# Nanobody design review: a Corallococcus YwqK family antitoxin

The starting design was a 118-residue nanobody, modelled against a YwqK family antitoxin from a Corallococcus toxin-antitoxin system.

Target sequence: MQRVQFDDLMVGDDQLMFWGDRPFSGVAFELFPNGRLAIETGYAEGLMEGGSRTWSELGVVVEEVQHWGGVRHGPSRSWDEEGRLRVEAVYEYGILVAEQRWSESGEKEGGWRMGPDDKLFRMLELNRARFGGRAPPV

Starting binder: QVQLVESGGGLVQAGGSLRLSCVVSGSLFYILTSGWYRQAPGKQRELVAAINKKGTTNYVDSVKGRFTISKDNAKKTVYLQMNSLKPEDTADYFCNLYLRGNPDRDVWGQGTQVTVSS

The two are predicted to dock like this:
């Protein structure tokens, strides 16, 4: 698996990322000035695919996201720097379909789930029909 | 999570100066490229100036020699010093942070209005 810094990639047409003359497949990363890992993002054929993680300067994971086809697809989570879960969400084809937030004390602060009356529901159905045989299950 | 707050806009006479500030929350400030964009009524948003993590700057030709982008790492703040202002500089100015190839890190402020009177 190729592992490169973001600055070593070239941006091509349609926002595809290239390593040399080929669309990039592998992991791109970046470091904080203190040398600790700041972000890692997976790519397949020039598009974000698989996991992406973000850390604090202290080395605590503060965000995890899944991608397919260059957009968010699958579960995502964020934490504060003390390791407390603050947001848990699900995306499909770049569309937020569910979200749960927690307070600093660990109490739920409401939740939300996509329903038939939501503005993006029709677009979600179209994407499921178009890509459901190819995209990872959510 | 990264958040941006712009300030420093206002009304100024042609030939005057303003300094825009963009305060950034979070440590990704140090690794993201910072930019100032502007949008006048009825026009497309355009890049004004950008500064990357290494401090390398880039400017649109119409502001070269008049505007300076800089940042203060201790305050996690990006500045746009605007000198010799012209009525053509009138626009909403937006702070942006981004990471090349990762649109999840493309973050915009709500903007600050600059009006230059003749």
């Amino acid at each position: 698996m190729q592992r490169v810094q973001f600055d070593d990639l070239m941006v091509g047409d349609d926002q595809l990322m290239f390593w040399g003359d080929r669309p990039f497949s592998g992991v791109a990363f970046e470091l904080f000035p203190n040398g600790r890992l700041a972000i890692e993002t997976g790519y397949a054929e020039g598009l974000m695919e698989g996991g992406s993680r973000t850390w604090s300067e202290l080395g605590v994971v503060v965000e995890e996201v899944q991608h397919w086809g260059g957009v968010r697809h699958g579960p995502s989570r964020s934490w504060d720097e003390e390791g407390r879960l603050r947001v848990e969400a699900v995306y499909e084809y770049g569309i937020l379909v569910a979200e749960q937030r927690w307070s600093e004390s660990g109490e739920k602060e409401g939740g939300w789930r996509m329903g038939p009356d939501d503005k993006l529901f029709r677009m979600l159905e179209l994407n499921r029909a178009r890509f459901g045989g190819r995209a990872p299950p959510v | 999570q990264v958040q941006l707050v712009e300030s420093g806009g206002g009304l100024v006479q042609a030939g005057g100066s303003l300094r825009l500030s963009c305060v950034v929350s979070g440590s990704l400030f140090y690794i993201l490229t910072s930019g100032w964009y502007r949008q006048a009524p009825g026009k497309q948003r355009e890049l004004v100036a950008a500064i990357n993590k290494k401090g390398t700057t880039n400017y649109v030709d119409s502001v070269k020699g008049r505007f300076t982008i800089s940042k203060d790492n201790a305050k996690k703040t990006v500045y746009l010093q605007m000198n010799s202002l012209k009525p053509e500089d009138t626009a909403d100015y937006f702070c942006n942070l981004y990471l090349r190839g990762n649109p999840d890190r493309d973050v915009w402020g709500q903007g600050t209005q600059v009006t230059v009177s003749s």

Every structure and binding effect described here was computed, not measured. Numbering runs sequentially along each chain and follows no antibody scheme.

In the binder's CDR1, Ser27, Leu28, Tyr30 and Ile31 covered a patch around target Phe32, Pro33, Ala38, Thr54 and Glu57. Lys53 in CDR2 formed salt bridges with target Asp7 and Glu30. CDR3, from Leu99 to Arg105, stretched from target Phe6 across Ile39, Thr41 and Tyr43 to Glu63, His67 and Arg72.

## Round 1: S27T and N102T

S27T with N102T appeared to impair predicted binding severely. Binder Ser27 had hydrogen-bonded to target Glu57, and binder Asn102 to target Thr41. Branched threonine may have fitted either site poorly, but the variant could not be placed reliably, leaving the cause open.

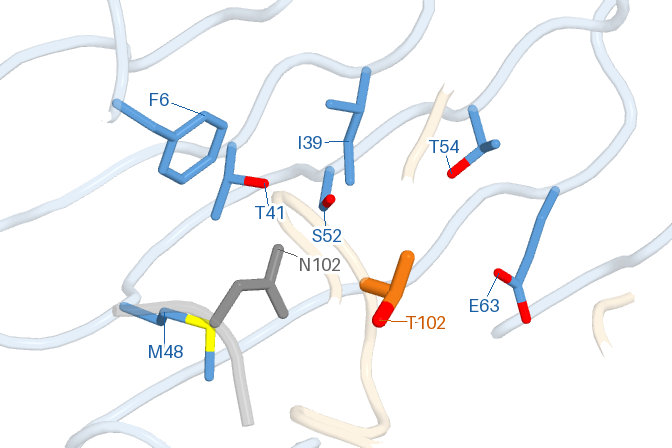
N102T laid onto the earlier pose near target Thr41, with the old side chain gray, the new one orange and target residues blue. Only one of the repeated predictions is pictured each time, with dashes for its possible hydrogen bonds; the text follows the consensus of the predictions, so the two can differ.

## Round 2: S27Y and R105Y

Next to the running best, the S27Y and R105Y variant was predicted to bind better. Binder position 27 left target Phe32 and Glu57 to lie against Ser56, Val62 and Glu81. Binder Tyr105 kept arginine's contacts with target Ile39 and Thr54, replacing the Glu63 salt bridge with a hydrogen bond. Tyrosine plausibly suited these mixed polar and nonpolar patches, though neither swap was tested alone. Both were carried forward.

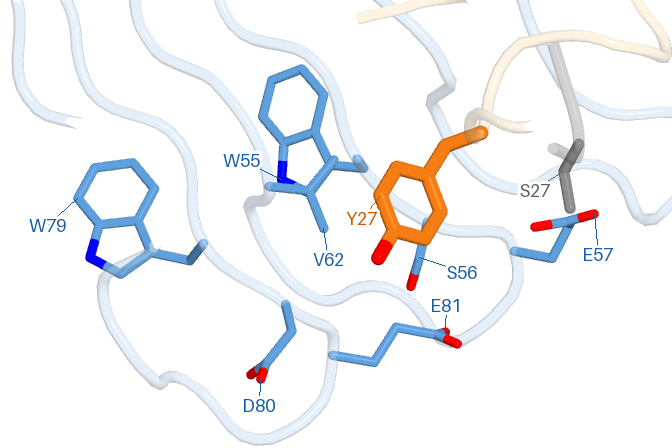
S27Y beside target Ser56, Val62 and Glu81.

## Round 3: Y105S

Assessed for binding, Y105S was predicted to hold far less strongly than the running best. No dependable pose emerged. Serine retained a hydroxyl but was probably too short to cover target Ile39 and reach Thr54 and Glu63.

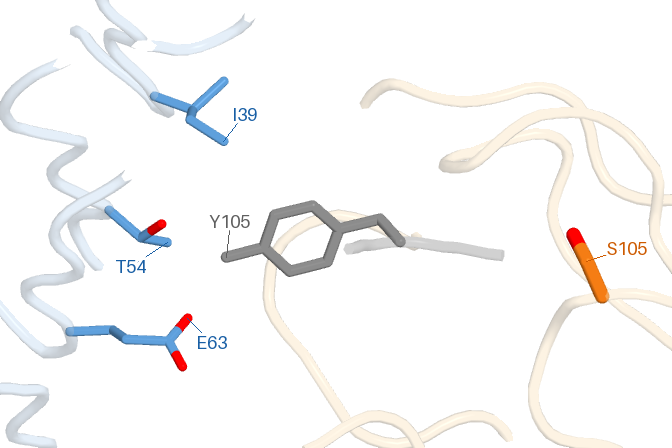
Y105S laid onto the earlier pose, with target Ile39, Thr54 and Glu63.

## Round 4: L28N and N102G

L28N with N102G amounted to a predicted setback, and the binder sat differently. Its Asn28 lost leucine's packing against target Ala38 and Thr54. Its Gly102 gave up the hydrogen bond to target Thr41 and only grazed Tyr43 and Met48. Either loss could have mattered.

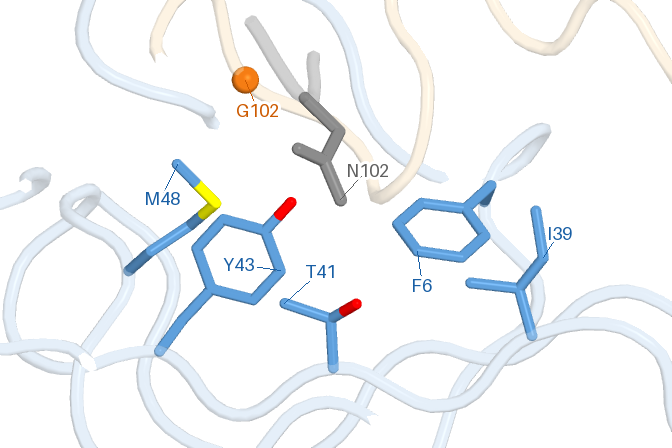
N102G near target Thr41, Tyr43 and Met48.

## Round 5: R100I and G101P

Predicted affinity with R100I and G101P was badly compromised. Binder Arg100 had hydrogen-bonded to the target backbone at Asp7 and Leu9, and the binder's Gly101 backbone to target Tyr43. The variant's placement was uncertain, but isoleucine's nonpolar side chain and proline's rigid backbone could each have broken such bonds.

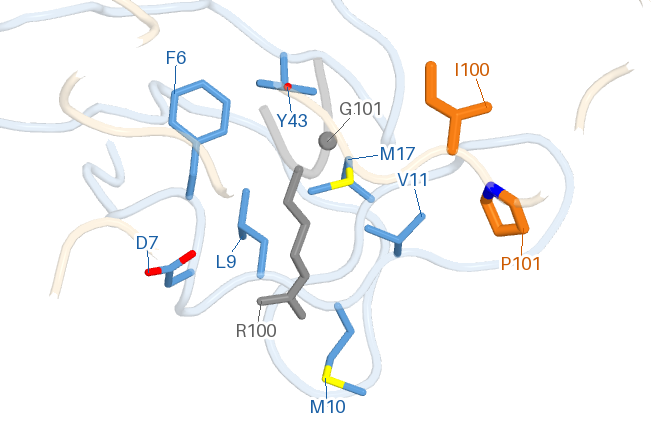
R100I and G101P laid onto the earlier pose, near target Asp7, Leu9 and Tyr43.

## Round 6: L28G

The L28G variant was computed to bind far less tightly than the running best. Glycine lost the contacts with target Ala38 and Thr54, while binder Tyr27 shifted from target Ser56 and Glu81 toward Thr54. This suggested that leucine both filled its own site and positioned its neighbor.

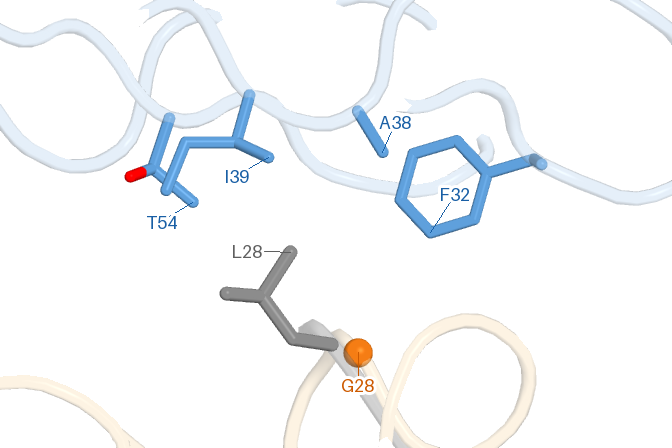
L28G facing target Phe32, Ala38, Ile39 and Thr54.

## Round 7: Y30R

Y30R appeared to improve modelled binding. Binder Tyr30 had rested on target Phe32, Pro33 and Glu57, hydrogen-bonding to the last. Arginine kept the Pro33 contact and formed a salt bridge with Glu57, so charge pairing was the likely gain. The swap joined the running best.

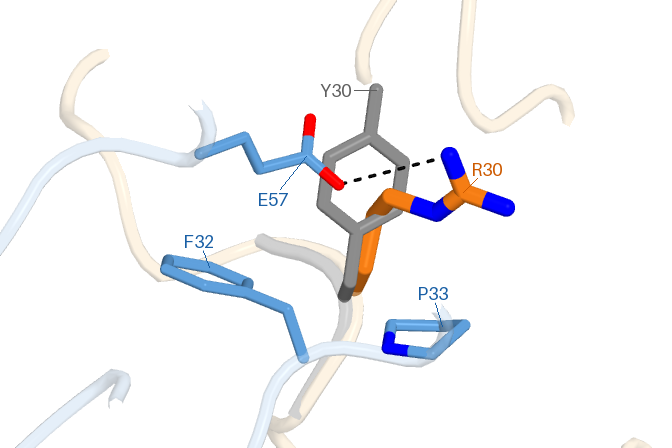
Y30R with target Phe32, Pro33 and Glu57.

## Round 8: R30Y and R100I

Beside the running best, the R30Y and R100I variant was expected to bind much worse. Binder Tyr30 lost the salt bridge to target Glu57. Binder Ile100 touched target Val11 but lost the backbone hydrogen bonds at Asp7 and Leu9. The drop exceeded a simple reversal of round 7, suggesting that both swaps contributed.

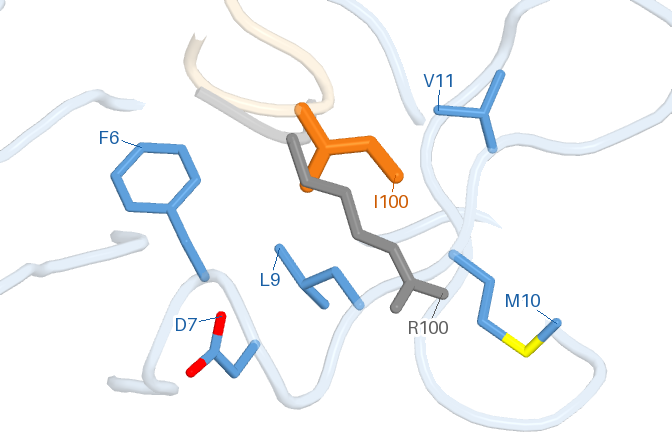
R100I near target Asp7, Leu9 and Val11.

## Round 9: R30F

When R30F was assessed, its predicted binding fell far below that of the running best. Phenylalanine still lay against target Pro33 and Glu57, but offered neither arginine's charge nor tyrosine's hydroxyl. Packing alone seemed insufficient beside that carboxylate.

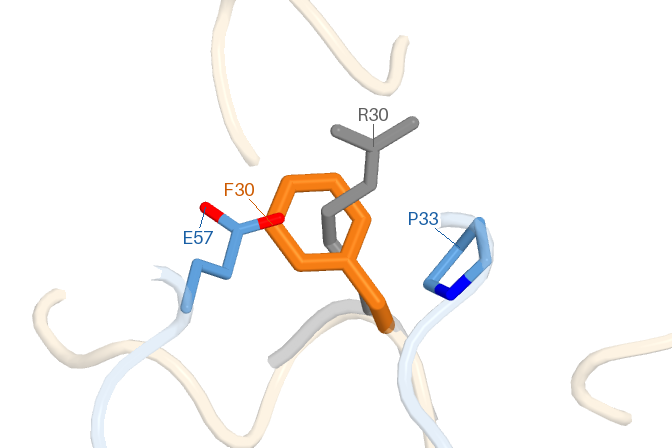
R30F against target Pro33 and Glu57.

## Round 10: L99V and D104Q

L99V with D104Q was a large computed setback. The binder's shorter Val99 kept target Ile39 but no longer reached Phe6. Its neutral Gln104 lost the salt bridge to target Arg72 and the hydrogen bond to His67, merely brushing both. The two costs could not be separated.

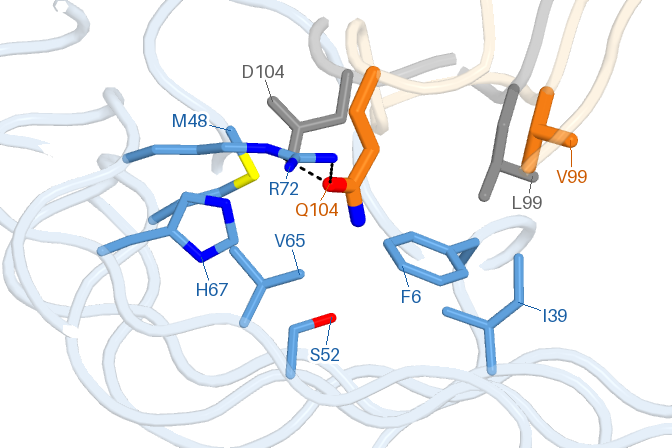
L99V and D104Q with target Phe6, Ile39, His67 and Arg72.

## Round 11: S34L and D106N

Predicted affinity with S34L and D106N was improved, and both swaps were kept. Neither position made steady target contact before or after. Binder Arg100 gained packing on target Phe6 but lost its hydrogen bond to Asp7. Binder Tyr105 lost its bond to target Thr54, and binder Lys53 its packing on target Glu30. These shifts did not explain the gain, which may have come indirectly through loop shape.

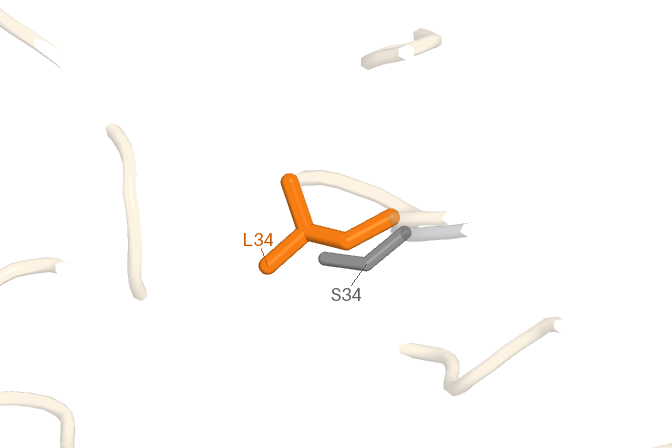
S34L, with no target residue close enough to draw.

## Round 12: G101W

The G101W variant was modelled as binding much less tightly than the running best. Tryptophan kept the backbone hydrogen bond to target Tyr43 and added contacts with Phe6 and Met17. However, binder Leu28, Leu99 and Arg100 lost packing on target Ile39, Phe6 and Asp7, respectively. The bulky ring probably displaced more useful contacts.

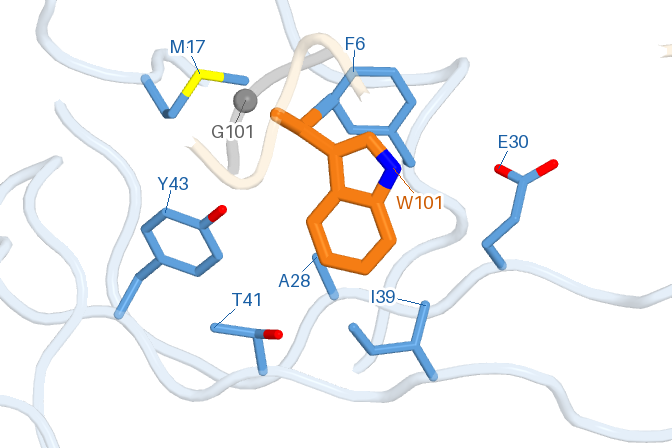
G101W among target Phe6, Met17 and Tyr43.

## Round 13: Y27S and R30Y

Y27S with R30Y appeared to weaken predicted binding sharply. Binder Ser27 returned to target Phe32 and Glu57, and binder Tyr30 could not keep the salt bridge. Between them, Leu28 lost target Phe32, Ala38 and Thr54, suggesting that CDR1 seated as a unit.

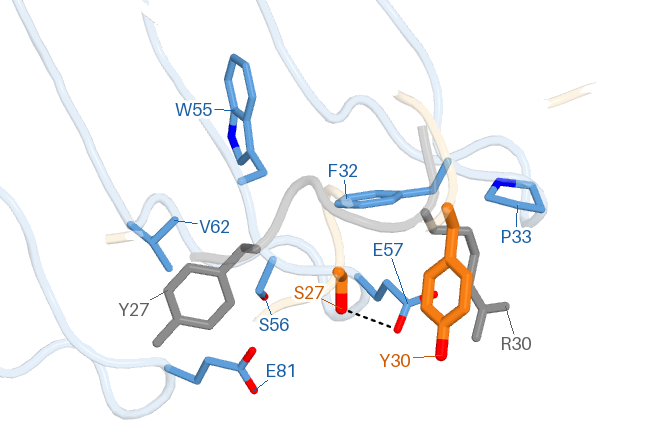
Y27S and R30Y near target Phe32, Pro33, Glu57 and Val62.

## Round 14: G101M

Compared with the running best, G101M was predicted to bind far worse. Methionine reached target Phe6 and Ala28 and preserved the Tyr43 bond, but binder Leu28 and Arg100 again lost packing on target Ile39 and Asp7. Even a flexible side chain seemed too much here, perhaps because the loop needed glycine's small size or backbone freedom.

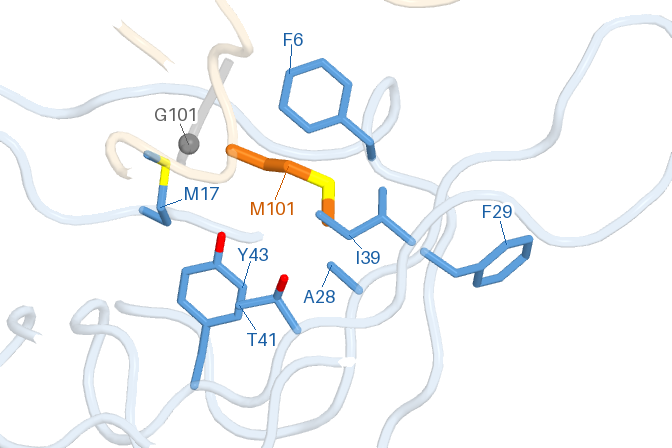
G101M among target Phe6, Ala28 and Tyr43.

## Round 15: P103Y and Y105K

The P103Y and Y105K variant was computed to bind far less strongly than the running best, with no trustworthy pose. Binder Pro103 had rested on target Met17 and Met48, and binder Tyr105 had engaged target Ile39 and Glu63. Losing proline's rigidity or the ring at 105 could have been responsible.

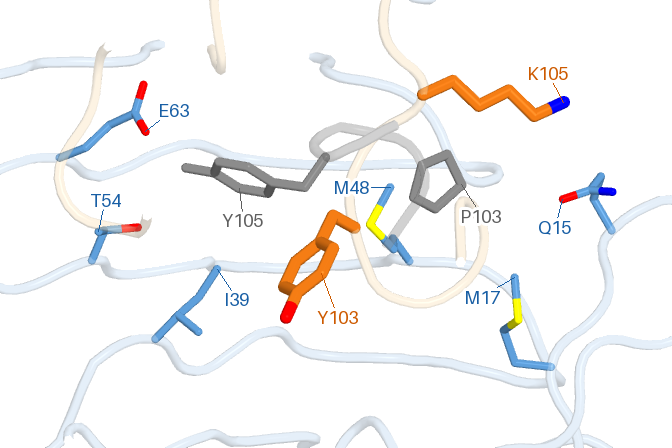
P103Y and Y105K laid onto the earlier pose, with target Met17, Ile39, Met48 and Glu63.

## Round 16: Y27L and R30M

Y27L with R30M was a major predicted setback. Binder Leu27 kept target Val62 but traded Ser56 and Glu81 for Thr54. Binder Met30 touched target Pro33 and Glu57 without a salt bridge. That fitted a preference for charge at 30, although the leucine may also have hurt.

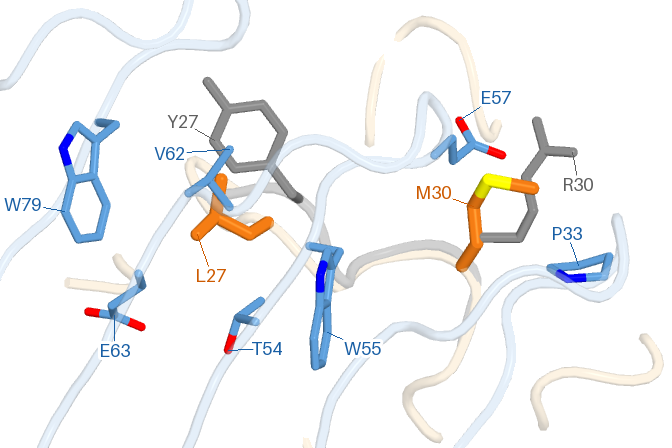
Y27L and R30M near target Pro33, Thr54, Glu57 and Val62.

## Round 17: Y27S and R100P

Expected affinity with Y27S and R100P was heavily compromised. Binder Ser27 exchanged tyrosine's packing for a hydrogen bond to the backbone of target Trp55. Binder Pro100 only skimmed the surface, whereas arginine had pressed against target Phe6 and Asp7. Lost packing at either site was a plausible cause.

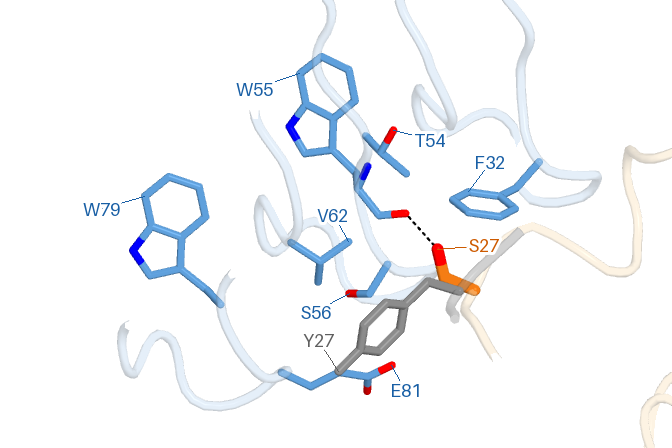
Y27S near target Trp55, Ser56, Val62 and Glu81.

## The final design

The best design came from round 11 and carried S27Y, Y30R, S34L, R105Y and D106N. It was predicted to bind far better than the start, with a confidently modelled interface.

Final binder: QVQLVESGGGLVQAGGSLRLSCVVSGYLFRILTLGWYRQAPGKQRELVAAINKKGTTNYVDSVKGRFTISKDNAKKTVYLQMNSLKPEDTADYFCNLYLRGNPDYNVWGQGTQVTVSS

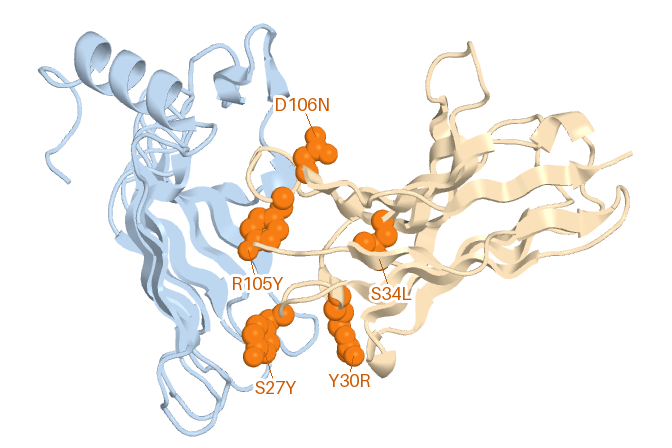
The final complex, with the target pale blue, the binder pale orange and side chains that differ from the start as orange spheres.

## What this target wants from a binder

In CDR1, the predictions favored tyrosine at 27 against target Ser56, Val62 and Glu81, leucine at 28 on the nonpolar patch around target Ala38, and positively charged arginine at 30 beside target Glu57. Binder Ile31 and Lys53 also held the interface but were never varied.

In CDR3, they favored glycine at 101 by target Tyr43 and tyrosine at 105 spanning target Ile39 and Glu63. Paired swaps gave less direct support to binder Leu99 and Arg100 near target Phe6 and Asp7, a hydrogen-bonding Asn102, a compact Pro103, and an acidic Asp104 facing target Arg72. Binder Leu34 and Asn106 were favored together despite making no steady contact.

The predictions argued against removing the side chain at binder position 28, neutralizing 30, adding bulk at 101 or shrinking 105.